User: The target is an antibiotic biosynthesis monooxygenase from Alphaproteobacteria, and the binder is a nanobody.

Target sequence: MFAEGGAFMIHVIATITLKPGALDAFRDAAMHCIEGTRAEPGCVVYDLNASVTNSNRVVFVEQWKSRDDLEAHFTRPHMKAFREATAGLVESRSVEVIHPERIETL

Starting nanobody: ELQLVESGGGLVQAGGSLTVSCAASGRTDISRATGWSRQAPGKERELVAVIASNGGTSYADTVKGRFTISRDNAKNTLYLQMNSLKPEDTAMYYCAAGFDPFGDADYWGQGTQVTVSG

In silico complex, binder last:
């Protein structure tokens, strides 16, 4: 759908290393956040993926219509609630915002 | 290089008010959220208030309704107005910029101490 012509969105990869045994609690906390986030007008893709080779690694794969839409996401009530619910479950994280010059759909 | 300098901390009686300020200098084109965190002795750092580039705000439940974050773009200054202060608000208050969605920030100031007595 997106990635055609001169319209560029941004991608986000948020890789999260969980504390041992935290996956089920993290997933449960994320379900409401995912639902709320997918309803945001600027959200194109918001999906939480568990690594099949590392049970302590999860990855948010996201697409946003603009950098401003991603900024608006930060202050949403569901994001505040998510940060609070998961504060004790996360060992570390890396958040990458990718500004593509071009996107091809094959 | 973005530099953040806090000021305005001090001693205040419970129930009182105080405004802390954060002056930004250097590279001021950061478009990510900016805000305030605090750390009380023996406690972990707590995100207190954030203002996004679009003006949206978010507050910790412990301060909502009492604290107000604002920004003066002409002066490159971030403010935190703190009303109805309580002894449990006693902490080092840090200005921060470049917040990610999980509450970590790339740039931090040195902090300003707020002490609430009574």
């Amino acid at each position: 759908m997106f990635a055609e012509g001169g319209a560029f969105m941004i991608h986000v990869i948020a890789t999260i290393t969980l504390k041992p045994g935290a996956l089920d609690a993290f997933r449960d906390a994320a379900m409401h956040c995912i639902e709320g986030t997918r309803a945001e007008p600027g959200c194109v893709v918001y999906d939480l993926n568990a690594s099949v080779t590392n049970s302590n690694r999860v990855v948010f794969v996201e697409q946003w219509k603009s950098r401003d839409d991603l900024e608006a996401h930060f202050t949403r009530p569901h994001m505040k609630a998510f940060r609070e619910a998961t504060a004790g479950l996360v060992e570390s994280r890396s958040v990458e915002v990718i500004h593509p010059e071009r996107i091809e759909t094959l | 290089e973005l530099q953040l300098v806090e000021s305005g901390g001090g001693l205040v009686q419970a129930g009182g008010s105080l405004t802390v300020s954060c002056a930004a200098s250097g590279r001021t084109d950061i478009s990510r959220a900016t805000g305030w965190s605090r750390q009380a002795p023996g406690k972990e750092r707590e995100l207190v208030a954030v203002i996004a580039s679009n003006g949206g705000t978010s507050y910790a439940d412990t301060v909502k309704g009492r604290f107000t974050i604002s920004r003066d773009n002409a002066k490159n200054t971030l403010y935190l107005q703190m009303n109805s202060l309580k002894p449990e608000d006693t902490a080092m208050y840090y200005c921060a910029a470049g917040f990610d969605p999980f509450g970590d920030a790339d740039y931090w100031g040195q902090g300003t101490q707020v002490t609430v007595s009574g």

Where do they meet?

Expert: The site combines a helical surface of the target, including Glu71, Phe74, Thr75 and Phe82, with strand residues Ile16, Arg93 and Val95. All structures and binding outcomes here are computed predictions, not experimental measurements. Numbering is sequential along each chain, with no antibody scheme.

The nanobody's CDR1 and CDR2 loops lie against the helical surface, while CDR3 reaches the strands.

User: Does Ser58Asp give the nanobody better affinity?

Expert: No, predicted affinity is far poorer. Ser58 in CDR2 rests against target Thr75, and with aspartate there the binder has no reliable pose. A charge may be hard to accommodate where a small neutral side chain sits.

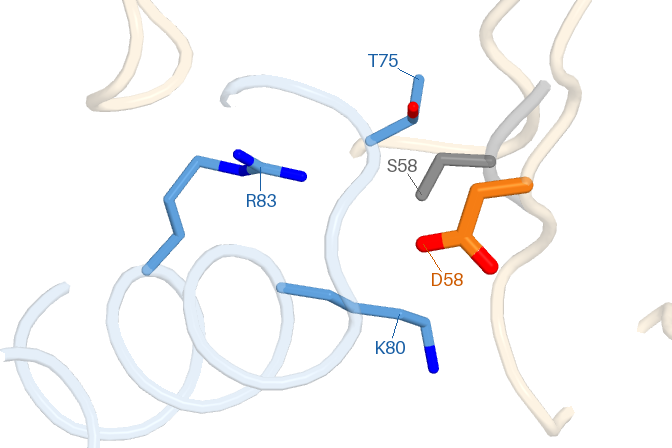
Ser58Asp, with the old side chain in gray, the new in orange, and target Thr75, Lys80 and Arg83 in blue. The close-ups each come from a single predicted structure, whose polar contacts are dashed; the text goes by what most predictions agree on, which may be fewer bonds.

User: Should I prioritize Thr57Glu?

Expert: There is no particular reason to; predicted binding is about unchanged. Threonine and glutamate both just graze target Thr75, so this CDR2 side chain seems to contribute little. The starting design stays.

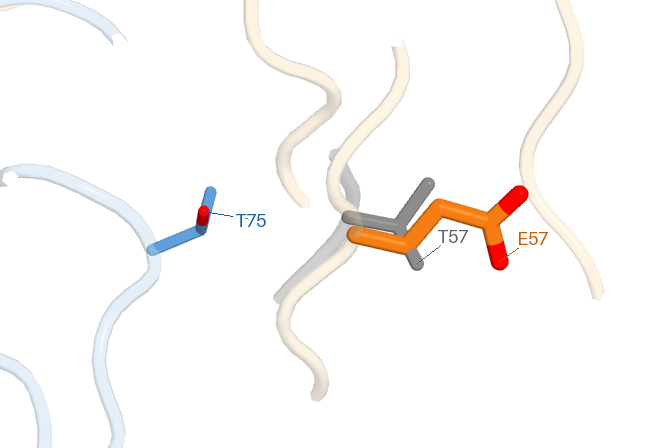
Thr57Glu beside target Thr75.

User: How would binding shift with Ala33His + Asp104Gln?

Expert: It is predicted to weaken. Ala33 in CDR1 touches target Phe74 and hydrogen-bonds through its backbone to target Glu71, while Asp104 in CDR3 forms a salt bridge with target Arg93. The mutant cannot be placed with confidence. Either the added ring or the lost charge could be responsible.

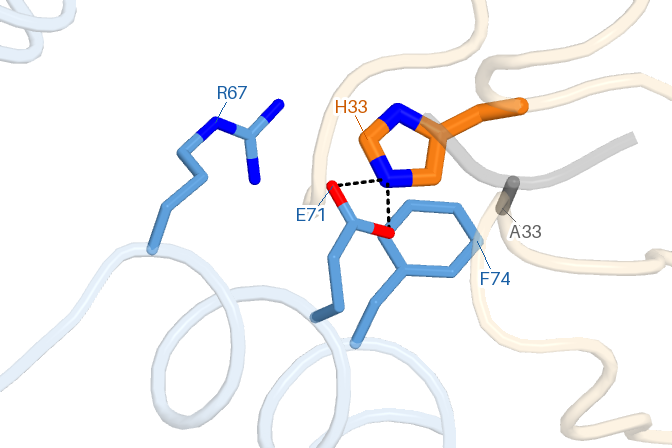
Ala33His with target Arg67, Glu71 and Phe74.

User: Asp100Pro + Phe102Leu: keep or toss?

Expert: Toss; modelled binding worsens greatly. In CDR3, Asp100 pairs with target Arg93, and Phe102 nestles among target Ile16, Phe60, Phe82, Arg93 and Val95. No dependable pose remains. Proline removes the charge and restricts the backbone, and leucine probably fills the largely hydrophobic pocket less well, but their effects cannot be separated.

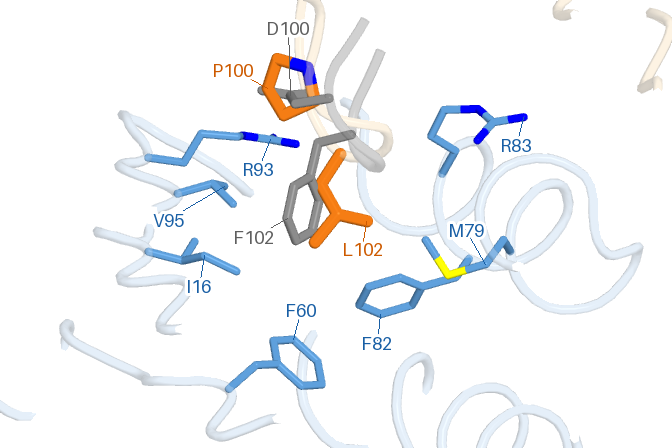
Asp100Pro + Phe102Leu among target Ile16, Phe60, Phe82, Arg93 and Val95.

User: Does Pro101Gly improve affinity?

Expert: No, computed affinity is about equal. Pro101 in CDR3 contacts target Val95 and makes a backbone hydrogen bond to target Arg83; glycine only brushes target Phe74, Met79 and Arg83. Binder Val50 shifts from target Phe74 to Thr75, binder Phe99 leaves Phe74, and binder Asp104 loses its salt bridge. The contacts do not explain why this costs so little. Proline stays.

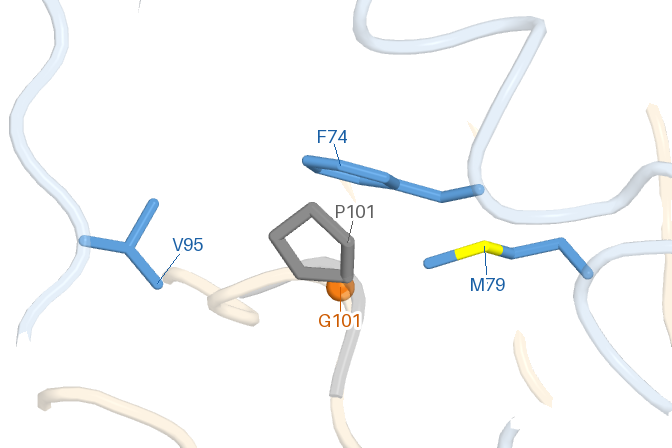
Pro101Gly with target Phe74, Met79 and Val95.

User: Is Gly103Gln one to prioritize?

Expert: No, deprioritize it; predicted binding falls sharply. Gly103 in CDR3 lightly touches target Phe74, Arg83 and Arg93, and the mutant has no convincing placement. The loop may need glycine's small size or its unusual backbone angles.

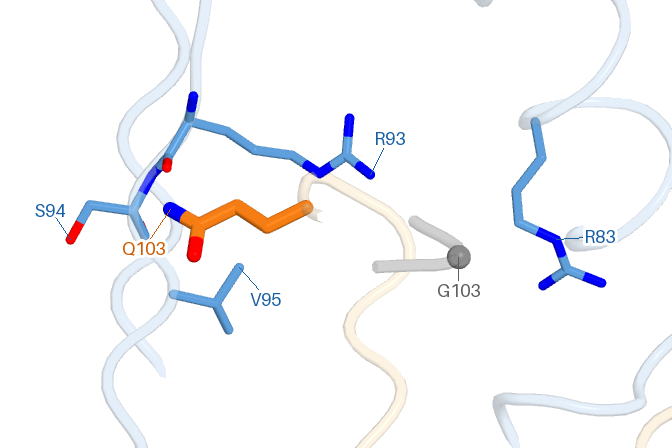
Gly103Gln laid onto the earlier design's pose, with target Arg83, Arg93, Ser94 and Val95.

User: What would Val50Tyr do to binding?

Expert: It would be expected to weaken. Val50 in CDR2 sits against target Phe74, whereas with tyrosine the pose is uncertain. A large, rigid ring plausibly fits this space poorly.

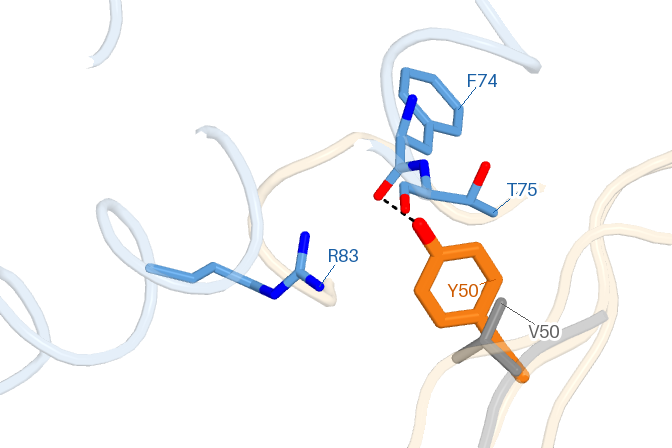
Val50Tyr with target Phe74, Thr75 and Arg83.

User: Keep or toss Ser58His?

Expert: Toss; predicted binding worsens. Serine's contact with target Thr75 gives way to an interface that cannot be modelled reliably. Since aspartate also loses here, size may matter as well as charge.

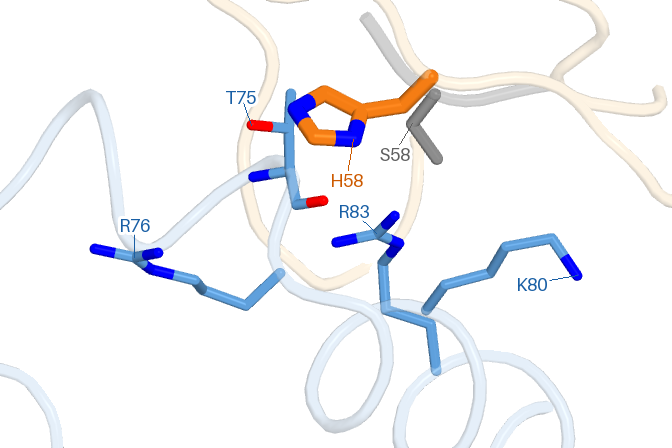
Ser58His laid onto the earlier design's pose, with target Thr75, Arg76, Lys80 and Arg83.

User: Does Asp29Ser + Ala33Phe give better affinity?

Expert: No, modelled affinity is poorer. Asp29 in CDR1 has no stable target contact, while Ala33 meets target Glu71 and Phe74. The mutant finds no trustworthy pose. Both mutants with a ring at binder position 33 lose, which suggests crowding, although each carries a second swap.

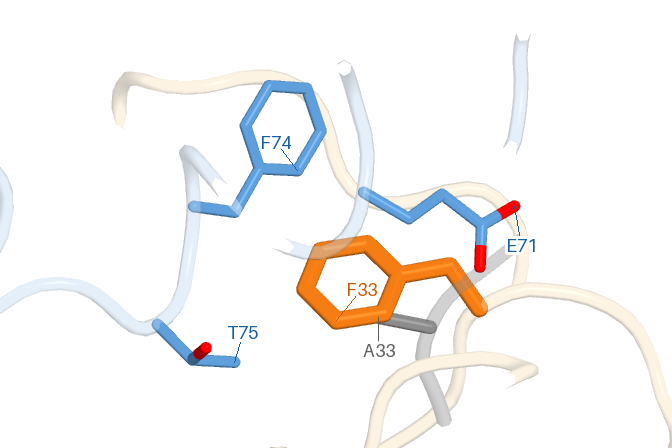
Ala33Phe with target Glu71, Phe74 and Thr75.

User: Should I prioritize Val50Met?

Expert: Yes, prioritize it; predicted binding rises. Methionine keeps valine's contact with target Phe74 and also reaches Thr75. Binder Pro101 now lies against Phe74 as binder Phe99 loses that contact. A flexible, unbranched side chain probably follows this surface more easily than tyrosine can. This becomes the best design so far.

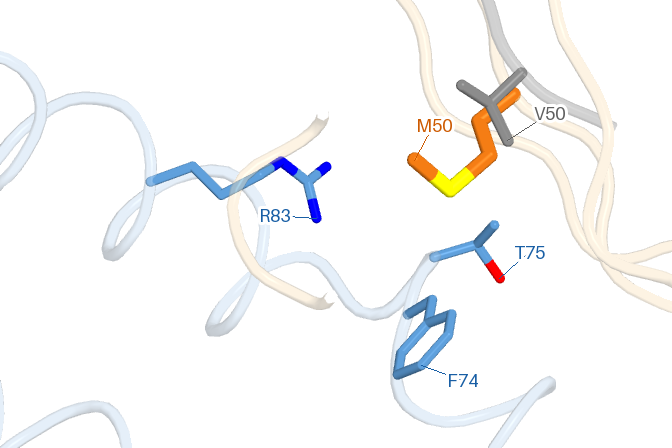
Val50Met with target Phe74, Thr75 and Arg83.

User: With Met50 in place, how would Ser58Asp shift binding?

Expert: It is predicted to weaken. Aspartate retains serine's contact with target Thr75 and forms salt bridges with target Lys80 and Arg83. Binder Ser53 and Tyr59 gain backbone hydrogen bonds to target Glu71 and Lys80, respectively, but binder Asp100 loses its bridge to target Arg93. That loss, or the cost of stripping water from aspartate, may outweigh the gains. Serine stays.

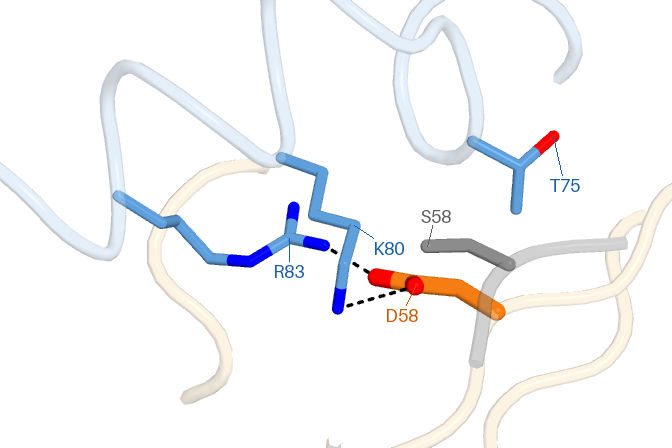
Ser58Asp with target Thr75, Lys80 and Arg83.

User: Ala33Leu: keep or toss?

Expert: Keep; computed binding improves. In the best design so far, Ala33 offers only its backbone hydrogen bond to target Glu71. Leucine preserves that and presses against both Glu71 and Phe74 of the target, apparently adding nonpolar contact without a ring's rigid bulk. Leu33 carries forward with Met50.

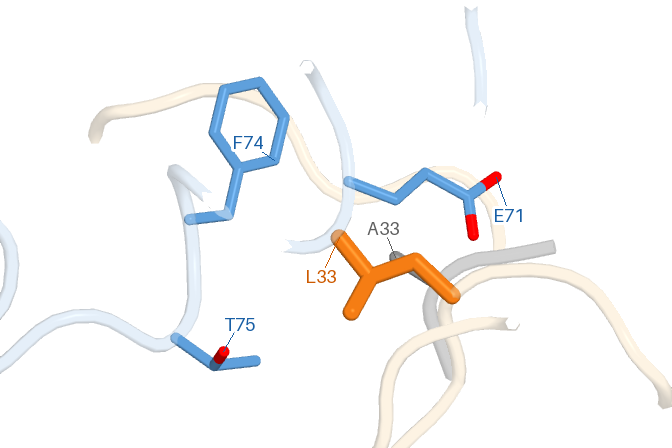
Ala33Leu with target Glu71, Phe74 and Thr75.

User: Does Gly56Asp beat the best design so far on affinity?

Expert: No, predicted affinity is about equal. Gly56 in CDR2 skims target Thr75, and aspartate forms a salt bridge with target Arg76. Such pairs often add little when water competes for both charges, which may apply here. Glycine stays.

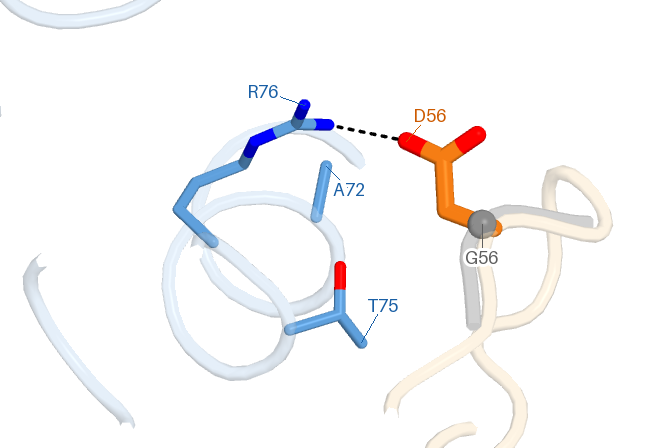
Gly56Asp with target Ala72, Thr75 and Arg76.

User: Does Thr28Ile + Asp106Ser deserve priority?

Expert: Yes; modelled binding rises. Neither position 28 in CDR1 nor position 106 in CDR3 touches the target consistently, before or after, so the contacts do not explain the gain. Loop shape or overall charge might be involved. Both swaps carry forward, and neither can be credited alone.

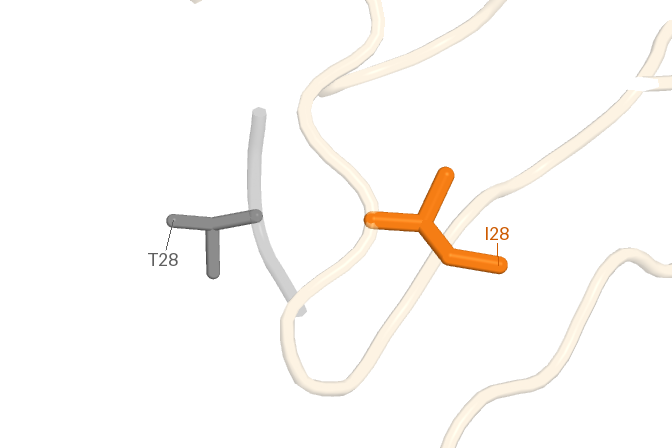
Thr28Ile, with the old binder laid onto the new pose and no target residue close enough to draw.

User: How would binding respond to Met50Trp?

Expert: It is expected to weaken greatly. Met50 at this stage rests on target Phe74. Tryptophan contacts target Phe74, Thr75 and Arg83, and binder Pro101 gains a backbone hydrogen bond to Arg83. Those additions do not account for the loss, but as with tyrosine, a bulky ring may strain the fit. Methionine stays.

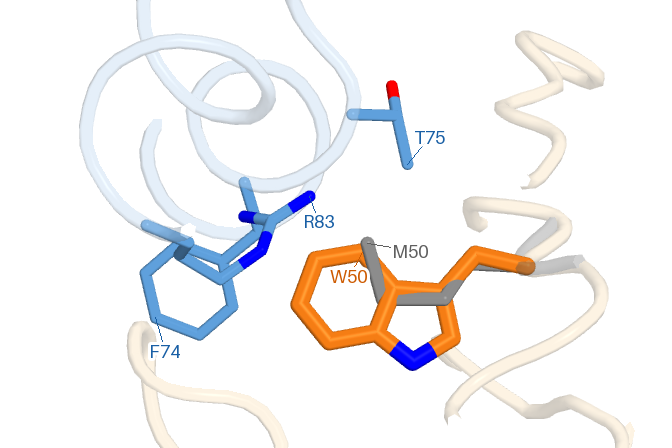
Met50Trp with target Phe74, Thr75 and Arg83.

User: Keep or toss Gly56Asp, now that the binder has Ile28 and Ser106?

Expert: Either; predicted binding is essentially unaffected. Glycine grazes target Thr75, and aspartate only skims target Ala72, Thr75 and Arg76, this time without a salt bridge. Binder Met50 picks up contact with Thr75 to no evident benefit. The swap is not carried forward.

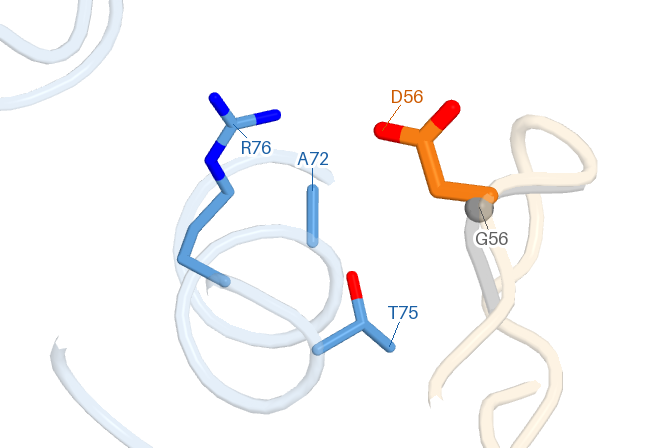
Gly56Asp near target Ala72, Thr75 and Arg76.

User: Does Met50Leu give better affinity?

Expert: No, computed affinity is about equal. Where methionine leans on target Phe74, leucine lightly touches Phe74, Thr75 and Arg83, and binder Ser53 gains hydrogen bonds to target Glu71. These may offset the looser packing. A medium-sized, nonaromatic side chain seems sufficient, and methionine stays.

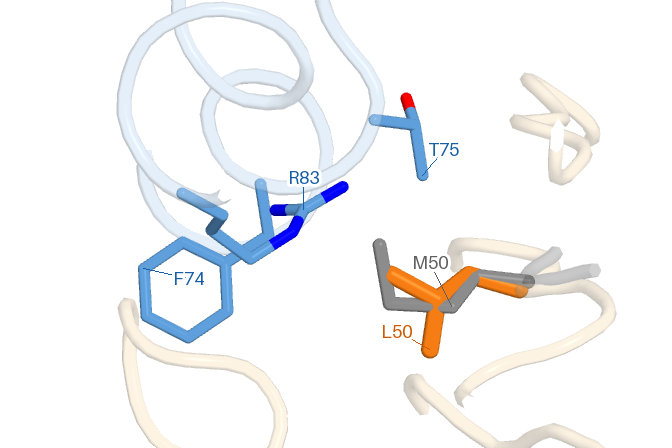
Met50Leu with target Phe74, Thr75 and Arg83.

User: Should I prioritize Ala52Gln?

Expert: No, deprioritize it; predicted binding falls steeply. Ala52 in CDR2 lies against target Glu71. Glutamine keeps that contact and hydrogen-bonds to the backbone of target Ala72, while binder Met50 gains contact with target Thr75. However, binder Arg32 loses its salt bridge to Glu71, and binder Ser53 switches its hydrogen bonding from target Asp68 to Glu71. The longer side chain probably disturbs this polar network.

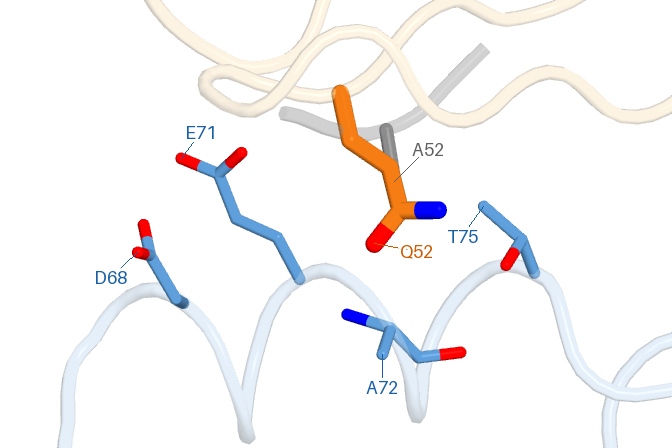
Ala52Gln with target Asp68, Glu71, Ala72 and Thr75.

User: How would binding shift with Asn54Asp?

Expert: It is predicted to stay about the same. Asn54 in CDR2 hardly reaches target Ala72, and aspartate forms a salt bridge with target Arg76. As at binder position 56, pairing with that arginine appears to earn little. Asparagine stays.

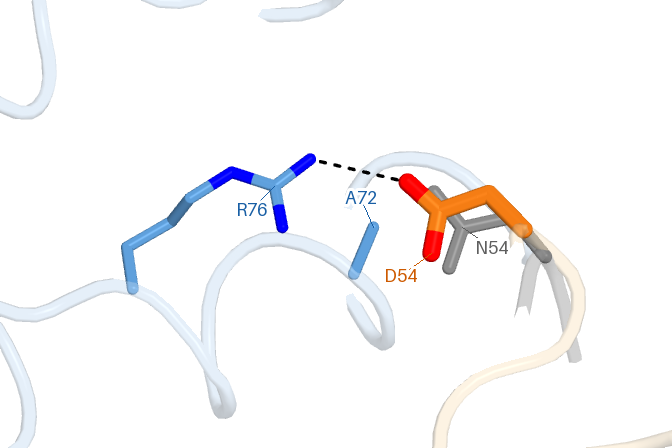
Asn54Asp with target Ala72 and Arg76.

User: Which design is best overall?

Expert: It carries Thr28Ile + Ala33Leu + Val50Met + Asp106Ser. Its predicted binding is far better than the starting nanobody's, and its interface is modelled with confidence.

Final sequence: ELQLVESGGGLVQAGGSLTVSCAASGRIDISRLTGWSRQAPGKERELVAMIASNGGTSYADTVKGRFTISRDNAKNTLYLQMNSLKPEDTAMYYCAAGFDPFGDASYWGQGTQVTVSG

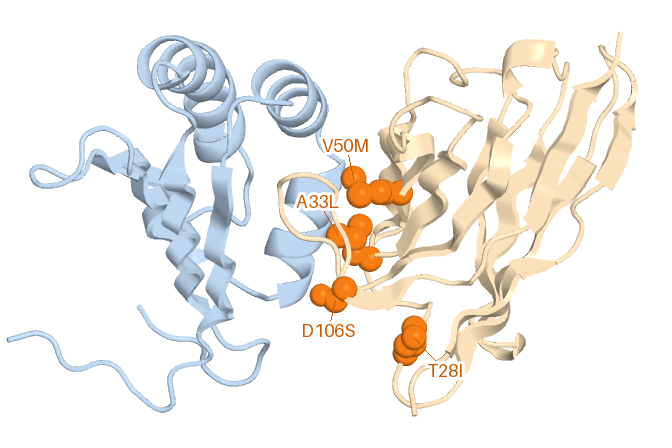
The whole final complex, with the target in pale blue, the binder in pale orange, and side chains that differ from the start as orange spheres.

User: What does this target want from a binder?

Expert: The predictions favor medium-sized, nonaromatic hydrophobic side chains around target Phe74: leucine at binder position 33, and methionine or leucine at 50. They also favor small residues nearby, with binder Ala52 against target Glu71 and binder Ser58 against target Thr75.

In CDR3, Phe102 sits among target Ile16, Phe82, Val90 and Arg93, and the acidic Asp100 pairs with Arg93. Both look worth preserving, though they are only changed together. Next to them, binder position 101 tolerates proline or glycine, while 103 favors glycine over glutamine.

Polar contacts complete the modelled interface: binder Arg32 pairs with target Asp68 and Glu71, binder Ser53 hydrogen-bonds to Asp68, and framework Asp61 pairs with target Lys80. Binder Ile28 and Ser106 are favored jointly, for reasons that remain unclear.

The predictions argue against aromatic rings at binder position 50 and possibly 33, glutamine at 52 or 103, and aspartate or histidine at 58. New salt bridges to target Arg76 bring no predicted gain. Overall, they favor side chains that fit the space around target Phe74 while leaving the surrounding charge pairs intact.